# Side-chain preferences at a nanobody interface with LolA

The nanobody covers a mixed surface on LolA, a bacterial carrier of outer membrane lipoproteins. Strands and helices supply aromatic and aliphatic side chains, with a leucine-rich loop and several charged groups alongside.

Target sequence: MTYKLFAVFFAFFLASEPSLAKSSLTLERIQKTYRGMTQMEGEAEQIKTSPLLLRPLKSNVSLRFDKGLLTWQVEGQEAWQLRFDKNSKPKFINGEKTIKQIPADARDKLDRTISLVHNILTMDPKLDDDFSLSLDKNILTILPKAGKNTVFFQSIAIEFKSNIEIQSISFKTQDDETKLLFKRMKFKSS

Starting nanobody: DVQLQESGGGSVQAGGSLTLSCTASGLTFLIIAMGWYRQAPGKERELIATISSGGTALYKDSVQGRFIITRDNTGDNTKSTVTLQMNRLKPEDTAVYYCNTLSDLLGEKTWGQGTRVTVSS

Modelled complex:
């Protein structure tokens, strides 16, 4: 199956007229702000779209970052929580049970996914090893470099508010999209 | 994320029945939907049946009433099986059949080898 998504995506954004309101938002400023982040609380609506779903699946998500510990809580039909930092293996909780048995292949993919999410939220310089980052107006696009992590995500887009808070994050694969639409976000930077 | 293995394909005469099976292994408690696709020679792969974790099944018009998708979870959190009961098979049902899943986590999808179904008149 031929995939043509990225060309249409970039053409649309490049055709937009810039506005004066966006002149203060730069990639350097975003990176500096989030690299210094020590705490974050976010409440978002997660919206999943897929050919396997009759309609978009919506759930409530809480994201917390505290001194390197990321907590990702998904509410809904089957609630789950993911907790990790870079000093310990990820902890996955379904209901009140910690899931301890994860097959090795699934564990490796889980670890890569979590590390990527952590690196995105902190704007870790390691992102540049495997990804291209580009900012157009208030939308930061993160694309895998050729031959790097391409089977996992085709694109990631982060929309920022003028006050540099995250408005939305979109993770796209070949057929599916997961979008976090933030209702509120607060953070502290050092 | 999950690994998929399809089975149960074969040759059958028109009007016959086959049951396909797909076993998902890995983080199966995160699977929120599973589905069956098929790809006939020279055609694009098409989604024909889906089932949600809540048990709601949906079908493409061409198979509605003839195919039944069901999902069965084992007692452990590492395996999930979906089946496709195919009844009153027609020659136009000849295809390679694939399953796939949607995870609640940001996981990748990987297609399996599929299972071949041949329906002769």
């Amino acid at each position: 199956m031929t995939y043509k998504l990225f060309a249409v995506f970039f053409a649309f954004f490049l055709a937009s007229e810039p506005s004066l309101a966006k002149s203060s938002l730069t990639l350097e400023r975003i990176q500096k702000t989030y690299r210094g982040m020590t705490q974050m609380e976010g409440e978002a609506e997660q919206i999943k779209t897929s050919p396997l779903l009759l309609r978009p699946l919506k759930s409530n998500v809480s994201l917390r970052f505290d001194k390197g510990l990321l907590t990702w809580q998904v509410e809904g039909q089957e609630a789950w929580q993911l907790r990790f930092d870079k000093n310990s293996k990820p902890k996955f909780i379904n209901g009140e049970k910690t899931i301890k048995q994860i097959p090795a292949d699934a564990r490796d993919k889980l670890d890569r996914t979590i590390s990527l999410v952590h690196n995105i939220l902190t704007m870790d310089p390691k992102l540049d090893d495997d990804f291209s980052l580009s900012l157009d107006k208030n939308i930061l696009t993160i694309l895998p470099k050729a031959g790097k992590n391409t089977v996992f995500f085709q694109s990631i887009a982060i929309e920022f508010k003028s006050n540099i808070e995250i408005q939305s994050i979109s993770f796209k694969t070949q057929d599916d999209e997961t979008k976090l639409l933030f209702k509120r976000m607060k953070f502290k930077s050092s | 994320d999950v690994q998929l293995q399809e089975s149960g394909g074969g040759s059958v005469q028109a009007g016959g029945s086959l049951t396909l099976s797909c076993t998902a292994s890995g983080l199966t408690f995160l699977i929120i939907a599973m589905g069956w696709y098929r790809q006939a020679p020279g055609k694009e792969r098409e989604l024909i049946a889906t089932i949600s974790s809540g048990g709601t099944a949906l079908y493409k018009d061409s198979v509605q009433g003839r195919f039944i998708i069901t999902r069965d979870n084992t007692g452990d959190n590492t395996k999930s099986t979906v089946t496709l009961q195919m009844n009153r098979l027609k020659p136009e049902d000849t295809a390679v059949y694939y399953c796939n899943t949607l995870s609640d986590l940001l996981g990748e999808k990987t297609w399996g080898q599929g299972t071949r179904v041949t329906v002769s008149s």

Numbering runs sequentially along each chain. All structures and binding outcomes are computed, with no affinity measurements behind them. Each mutant is built on and compared with the baseline, the best design up to that point.

## CDR3 and the aromatic surface

The first mutant combines L58I and L106R. Binder L58, in CDR2, rests on target L54, while L106, in CDR3, sits among target W72, F153, F171 and T178. Against the baseline, predicted binding is weaker. The pose shifts: I58 keeps L54 and adds target R55, but R106 trades all four partners for target F152. A charge probably suits this hydrophobic pocket poorly, although the two mutations are not separated.

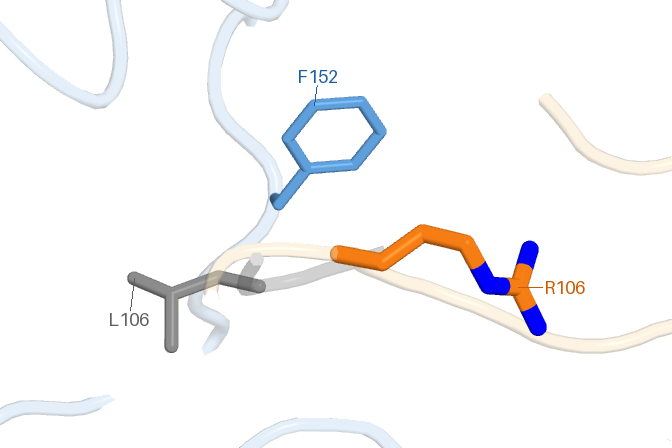
L106R near target F152, with the old binder overlaid on the new pose; in close-ups the old side chain is gray, the new one orange and target residues blue. Each close-up shows one of several predicted models, with close polar atoms joined by dashes; the description keeps to bonds found in a majority of the models.

The next pairs F29I with L106I. Binder F29, in CDR1, lies against target F92, N94 and I99, and L106 occupies its pocket. Following these mutations, the binder is predicted to bind about as strongly as before, and the baseline stands. I106 retains all four partners, whereas I29 only grazes target E78 and N94. The pocket appears to accept another aliphatic residue of the same size.

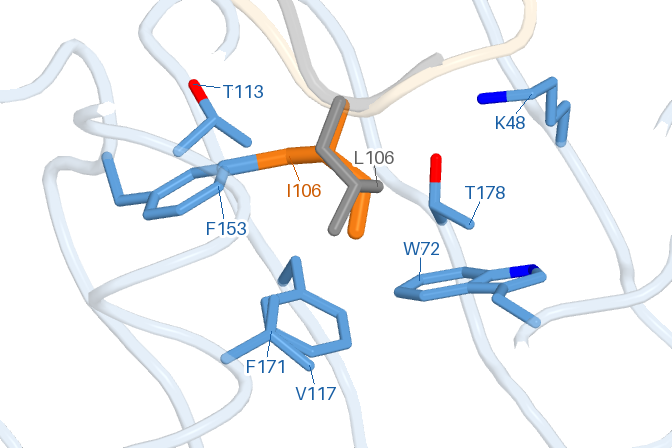
L106I among target W72, F153, F171 and T178.

G35Y and D104G come together. Binder G35, in CDR1, just brushes target L52; D104, in CDR3, hydrogen-bonds to target Q46 and W80 and makes a backbone hydrogen bond with K48. The pair renders the binder far less potent in the prediction. No reliable pose emerges, so crowding by tyrosine and loss of the aspartate's bonds both remain possible causes.

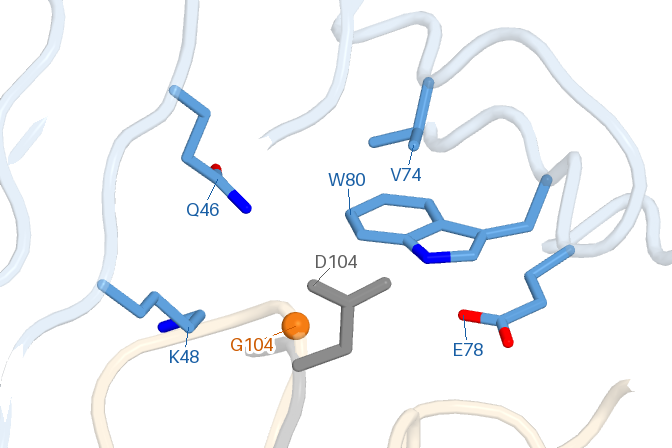
D104G with target Q46, K48 and W80.

## Beside the leucine-rich loop

A33K replaces a CDR1 alanine that nestles against target L52. For this mutant, computed binding is lower. K33 makes only marginal contact with L52, and binder L47 loses target P51. A long, charged side chain seems a poor substitute for a methyl group here.

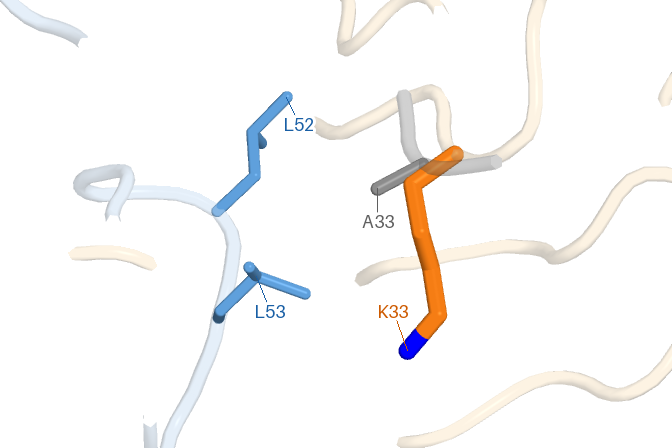
A33K beside target L52 and L53.

S52K alters a CDR2 serine with no consistent target contact. It pushes predicted binding upward and enters the baseline. K52 only skims target L53, while binder L105 gains a backbone hydrogen bond to target K48 and contact with I114. The benefit may be indirect, since the lysine's own contact explains little.

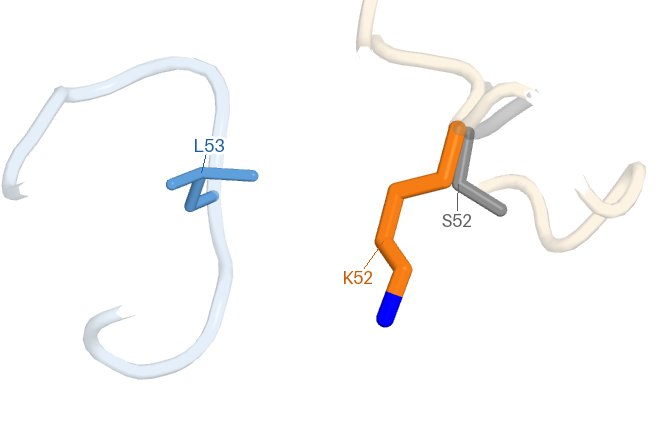
S52K near target L53.

## CDR3 and its charged neighbours

G107N adds a side chain at a CDR3 position without a steady partner. Versus the baseline, the mutant is predicted to bind better, and it is carried forward. N107 hydrogen-bonds to target D176, and the neighbouring binder L106 gains target T113. The amide probably helps by supplying a donor to the carboxylate.

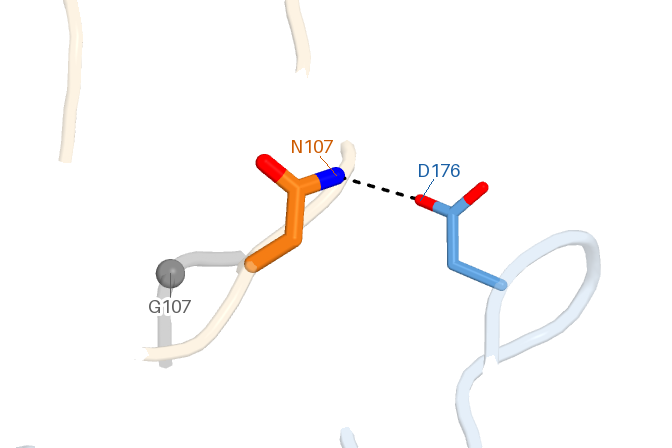
G107N with target D176.

E108K reverses the charge of a CDR3 residue that lightly touches target K109, R112 and T113. Relative to the new baseline, modelled binding is much weaker. K108 lies against target V151 and F152, and binder L27 and F29 lose contacts. Repulsion from the target's two basic residues is a plausible cause.

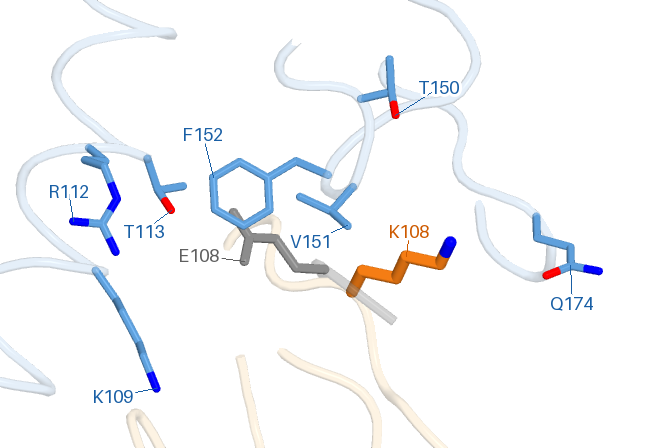
E108K with target K109, R112, T113, V151 and F152.

L102F enlarges a CDR3 leucine that meets target S50, L53 and D176. After this mutation, the binder is expected to bind far more weakly. F102 adds target K48 and L52, but binder T50 loses L52, and F29 loses target W80 and N94. The ring may gain local contact at the expense of the overall fit.

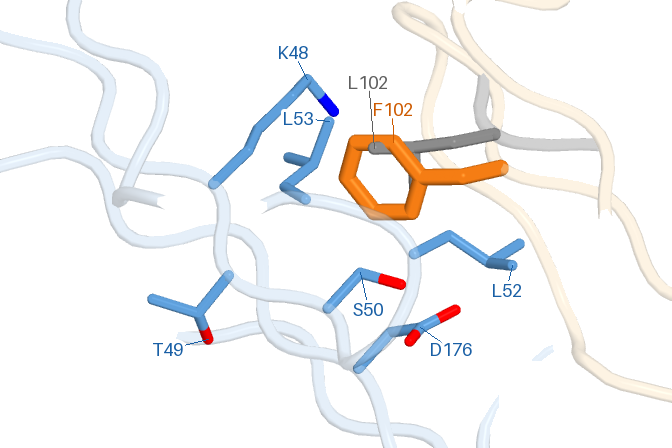
L102F among target K48, S50, L52, L53 and D176.

## CDR2 and the end of CDR3

S53K changes another CDR2 serine that lacks a lasting contact. It leaves the binder about equally potent in the prediction and is not retained. K53 forms a salt bridge with target E78, whose benefit may be offset by the cost of desolvating both charges.

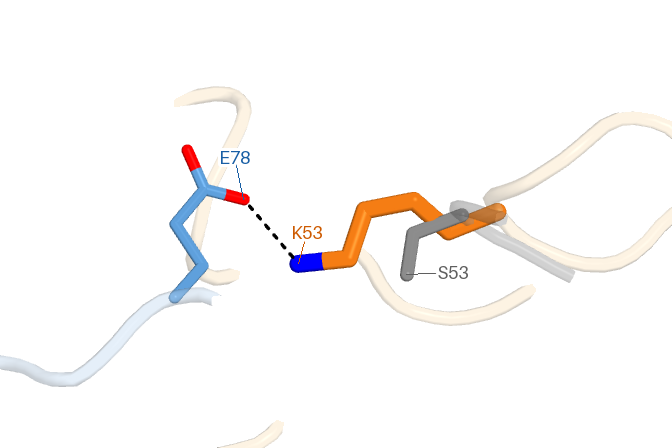
S53K with target E78.

L58N is combined with K109R. Binder L58 rests on target L54, and binder K109, in CDR3, forms salt bridges with target D175 and D176. For this pair, predicted binding is higher, and both mutations join the baseline. N58 still meets L54. R109 gives up D175 but keeps the D176 bridge, hydrogen-bonds to target S50 and lies against L52. Arginine's broad guanidinium group may suit this mixed site, though neither mutation can be credited alone.

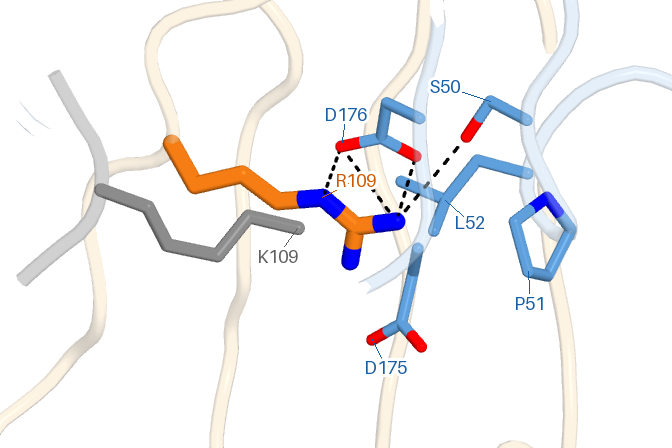
K109R with target S50, L52, D175 and D176, the old binder overlaid on the new pose.

## CDR1 and CDR3 around the aromatic residues

F29M accompanies L106W. Binder F29 now touches target W80, F92, N94 and I99, and L106 keeps its four pocket partners. Together the mutations drive computed binding sharply downward. M29 retains only F92 and I99. W106 loses T178 but adds target T113, V117 and F152, and binder D104 loses a salt bridge to target K48. The indole may be too bulky, although methionine could also contribute.

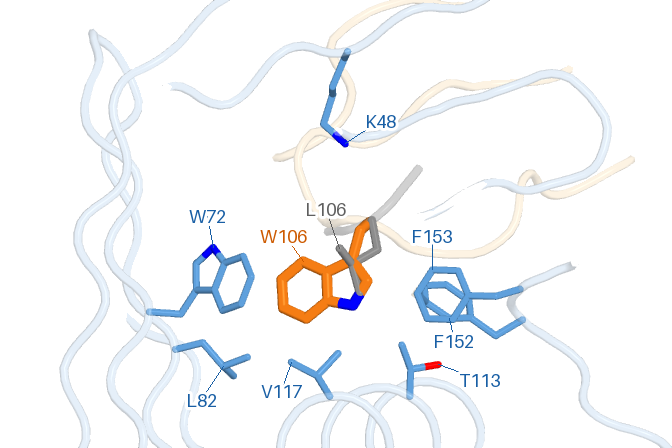
L106W among target W72, T113, V117, F152 and F153.

L30N replaces a CDR1 leucine lying on target W80. Compared with the baseline, this mutant is predicted to bind far worse. N30 hydrogen-bonds to target E78 instead, and binder F29 also loses W80, along with N94. One polar bond apparently cannot replace nonpolar cover of the tryptophan.

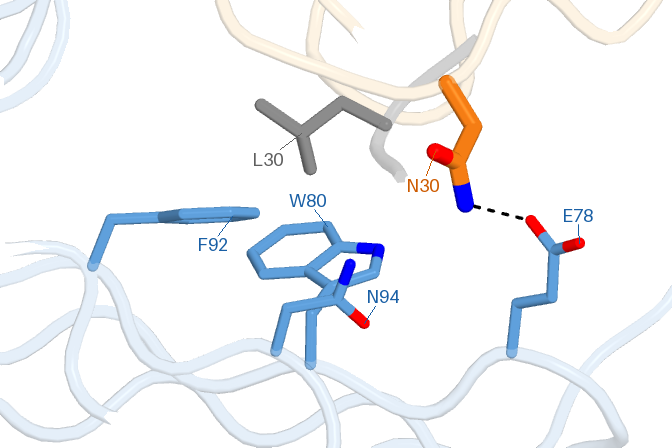
L30N with target E78 and W80.

D104L is paired with N107H. Binder D104 hydrogen-bonds to target Q46 and W80 and forms the K48 salt bridge; N107 now hydrogen-bonds to target K48, T178 and the backbone of E177, and touches D176. Against the baseline, predicted binding is much weaker. L104 keeps only a backbone bond to K48 and contact with W80, while H107 merely brushes target F152 and T173. Dismantling this polar network is the likely cause, with each mutation's share unresolved.

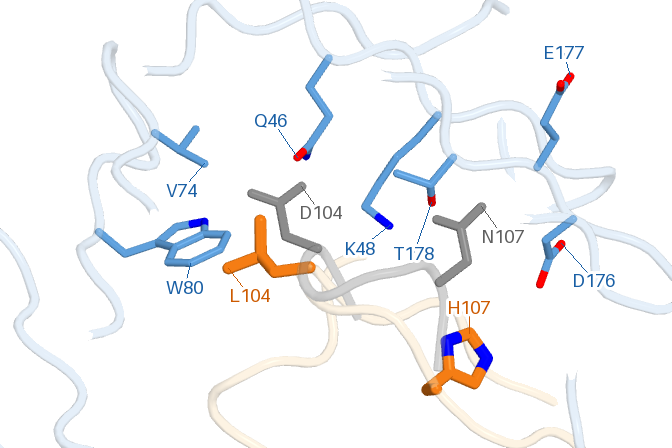
D104L and N107H with target Q46, K48, W80, D176, E177 and T178.

## Packing against target L52

L102V shortens the binder leucine, which at this stage contacts target L52 and L53. With this mutation, the binder is expected to bind more weakly. V102 reaches only L52. Taken with the phenylalanine mutant, this suggests a site fitted to the size of leucine.

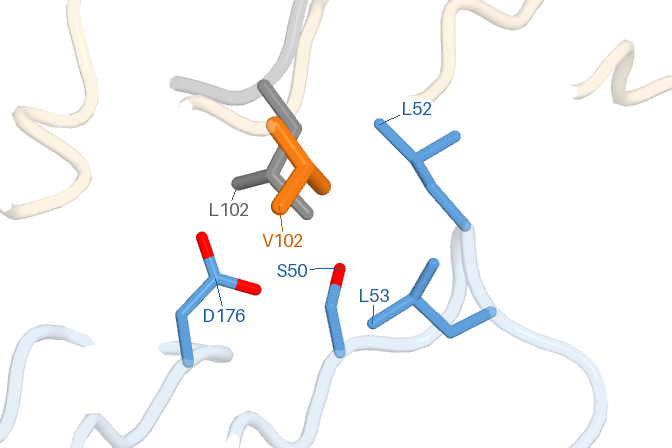
L102V beside target L52 and L53.

G35K places a long side chain where the binder's glycine grazes target L52. It makes the binder far less potent in the prediction. K35 contacts L52, but binder A33 loses it, and D104 loses its backbone bond to target K48. Space here is probably limited, which would also fit the earlier tyrosine-containing mutant.

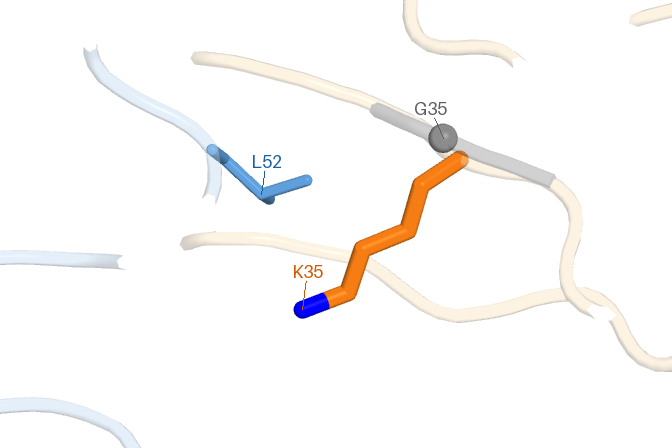
G35K against target L52.

## What the surface favors

The best design carries S52K, L58N, G107N and K109R. It has a confidently modelled interface and is predicted to bind far better than the starting nanobody.

Final nanobody: DVQLQESGGGSVQAGGSLTLSCTASGLTFLIIAMGWYRQAPGKERELIATIKSGGTANYKDSVQGRFIITRDNTGDNTKSTVTLQMNRLKPEDTAVYYCNTLSDLLNERTWGQGTRVTVSS

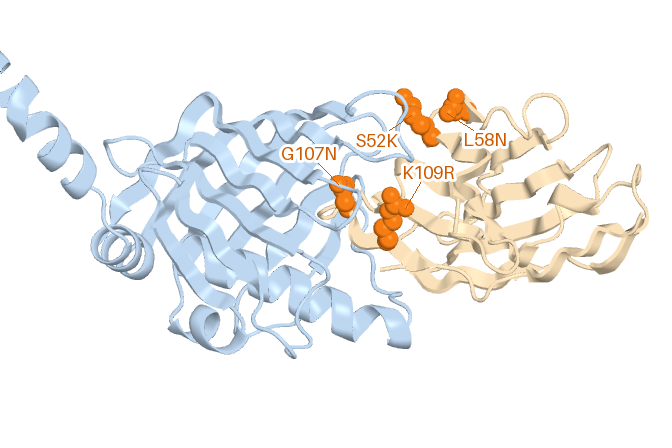
The final complex, with LolA pale blue, the nanobody pale orange and side chains that differ from the start as orange spheres.

The predictions favor well-fitted hydrophobic side chains: leucine or isoleucine at binder position 106 for the pocket of target W72, F153 and F171, leucine at 30 on target W80, and leucine at 102 against target L52 and L53. Binder F29 makes broad contact, although isoleucine is tolerated there alongside L106I.

Among polar residues, they favor binder D104 and N107 around target K48, and E108 near the target's basic residues. Binder K52 helps for unclear reasons, and R109, facing target D176, is supported only together with N58.

They argue against enlarging binder A33 or G35, resizing L102, making L30 polar or reversing the charge at 108. Arginine and tryptophan at 106 and the loss of D104 also look unfavorable, though each appears only in a double mutant. Added contacts alone do not ensure better predicted binding, particularly when established ones are displaced.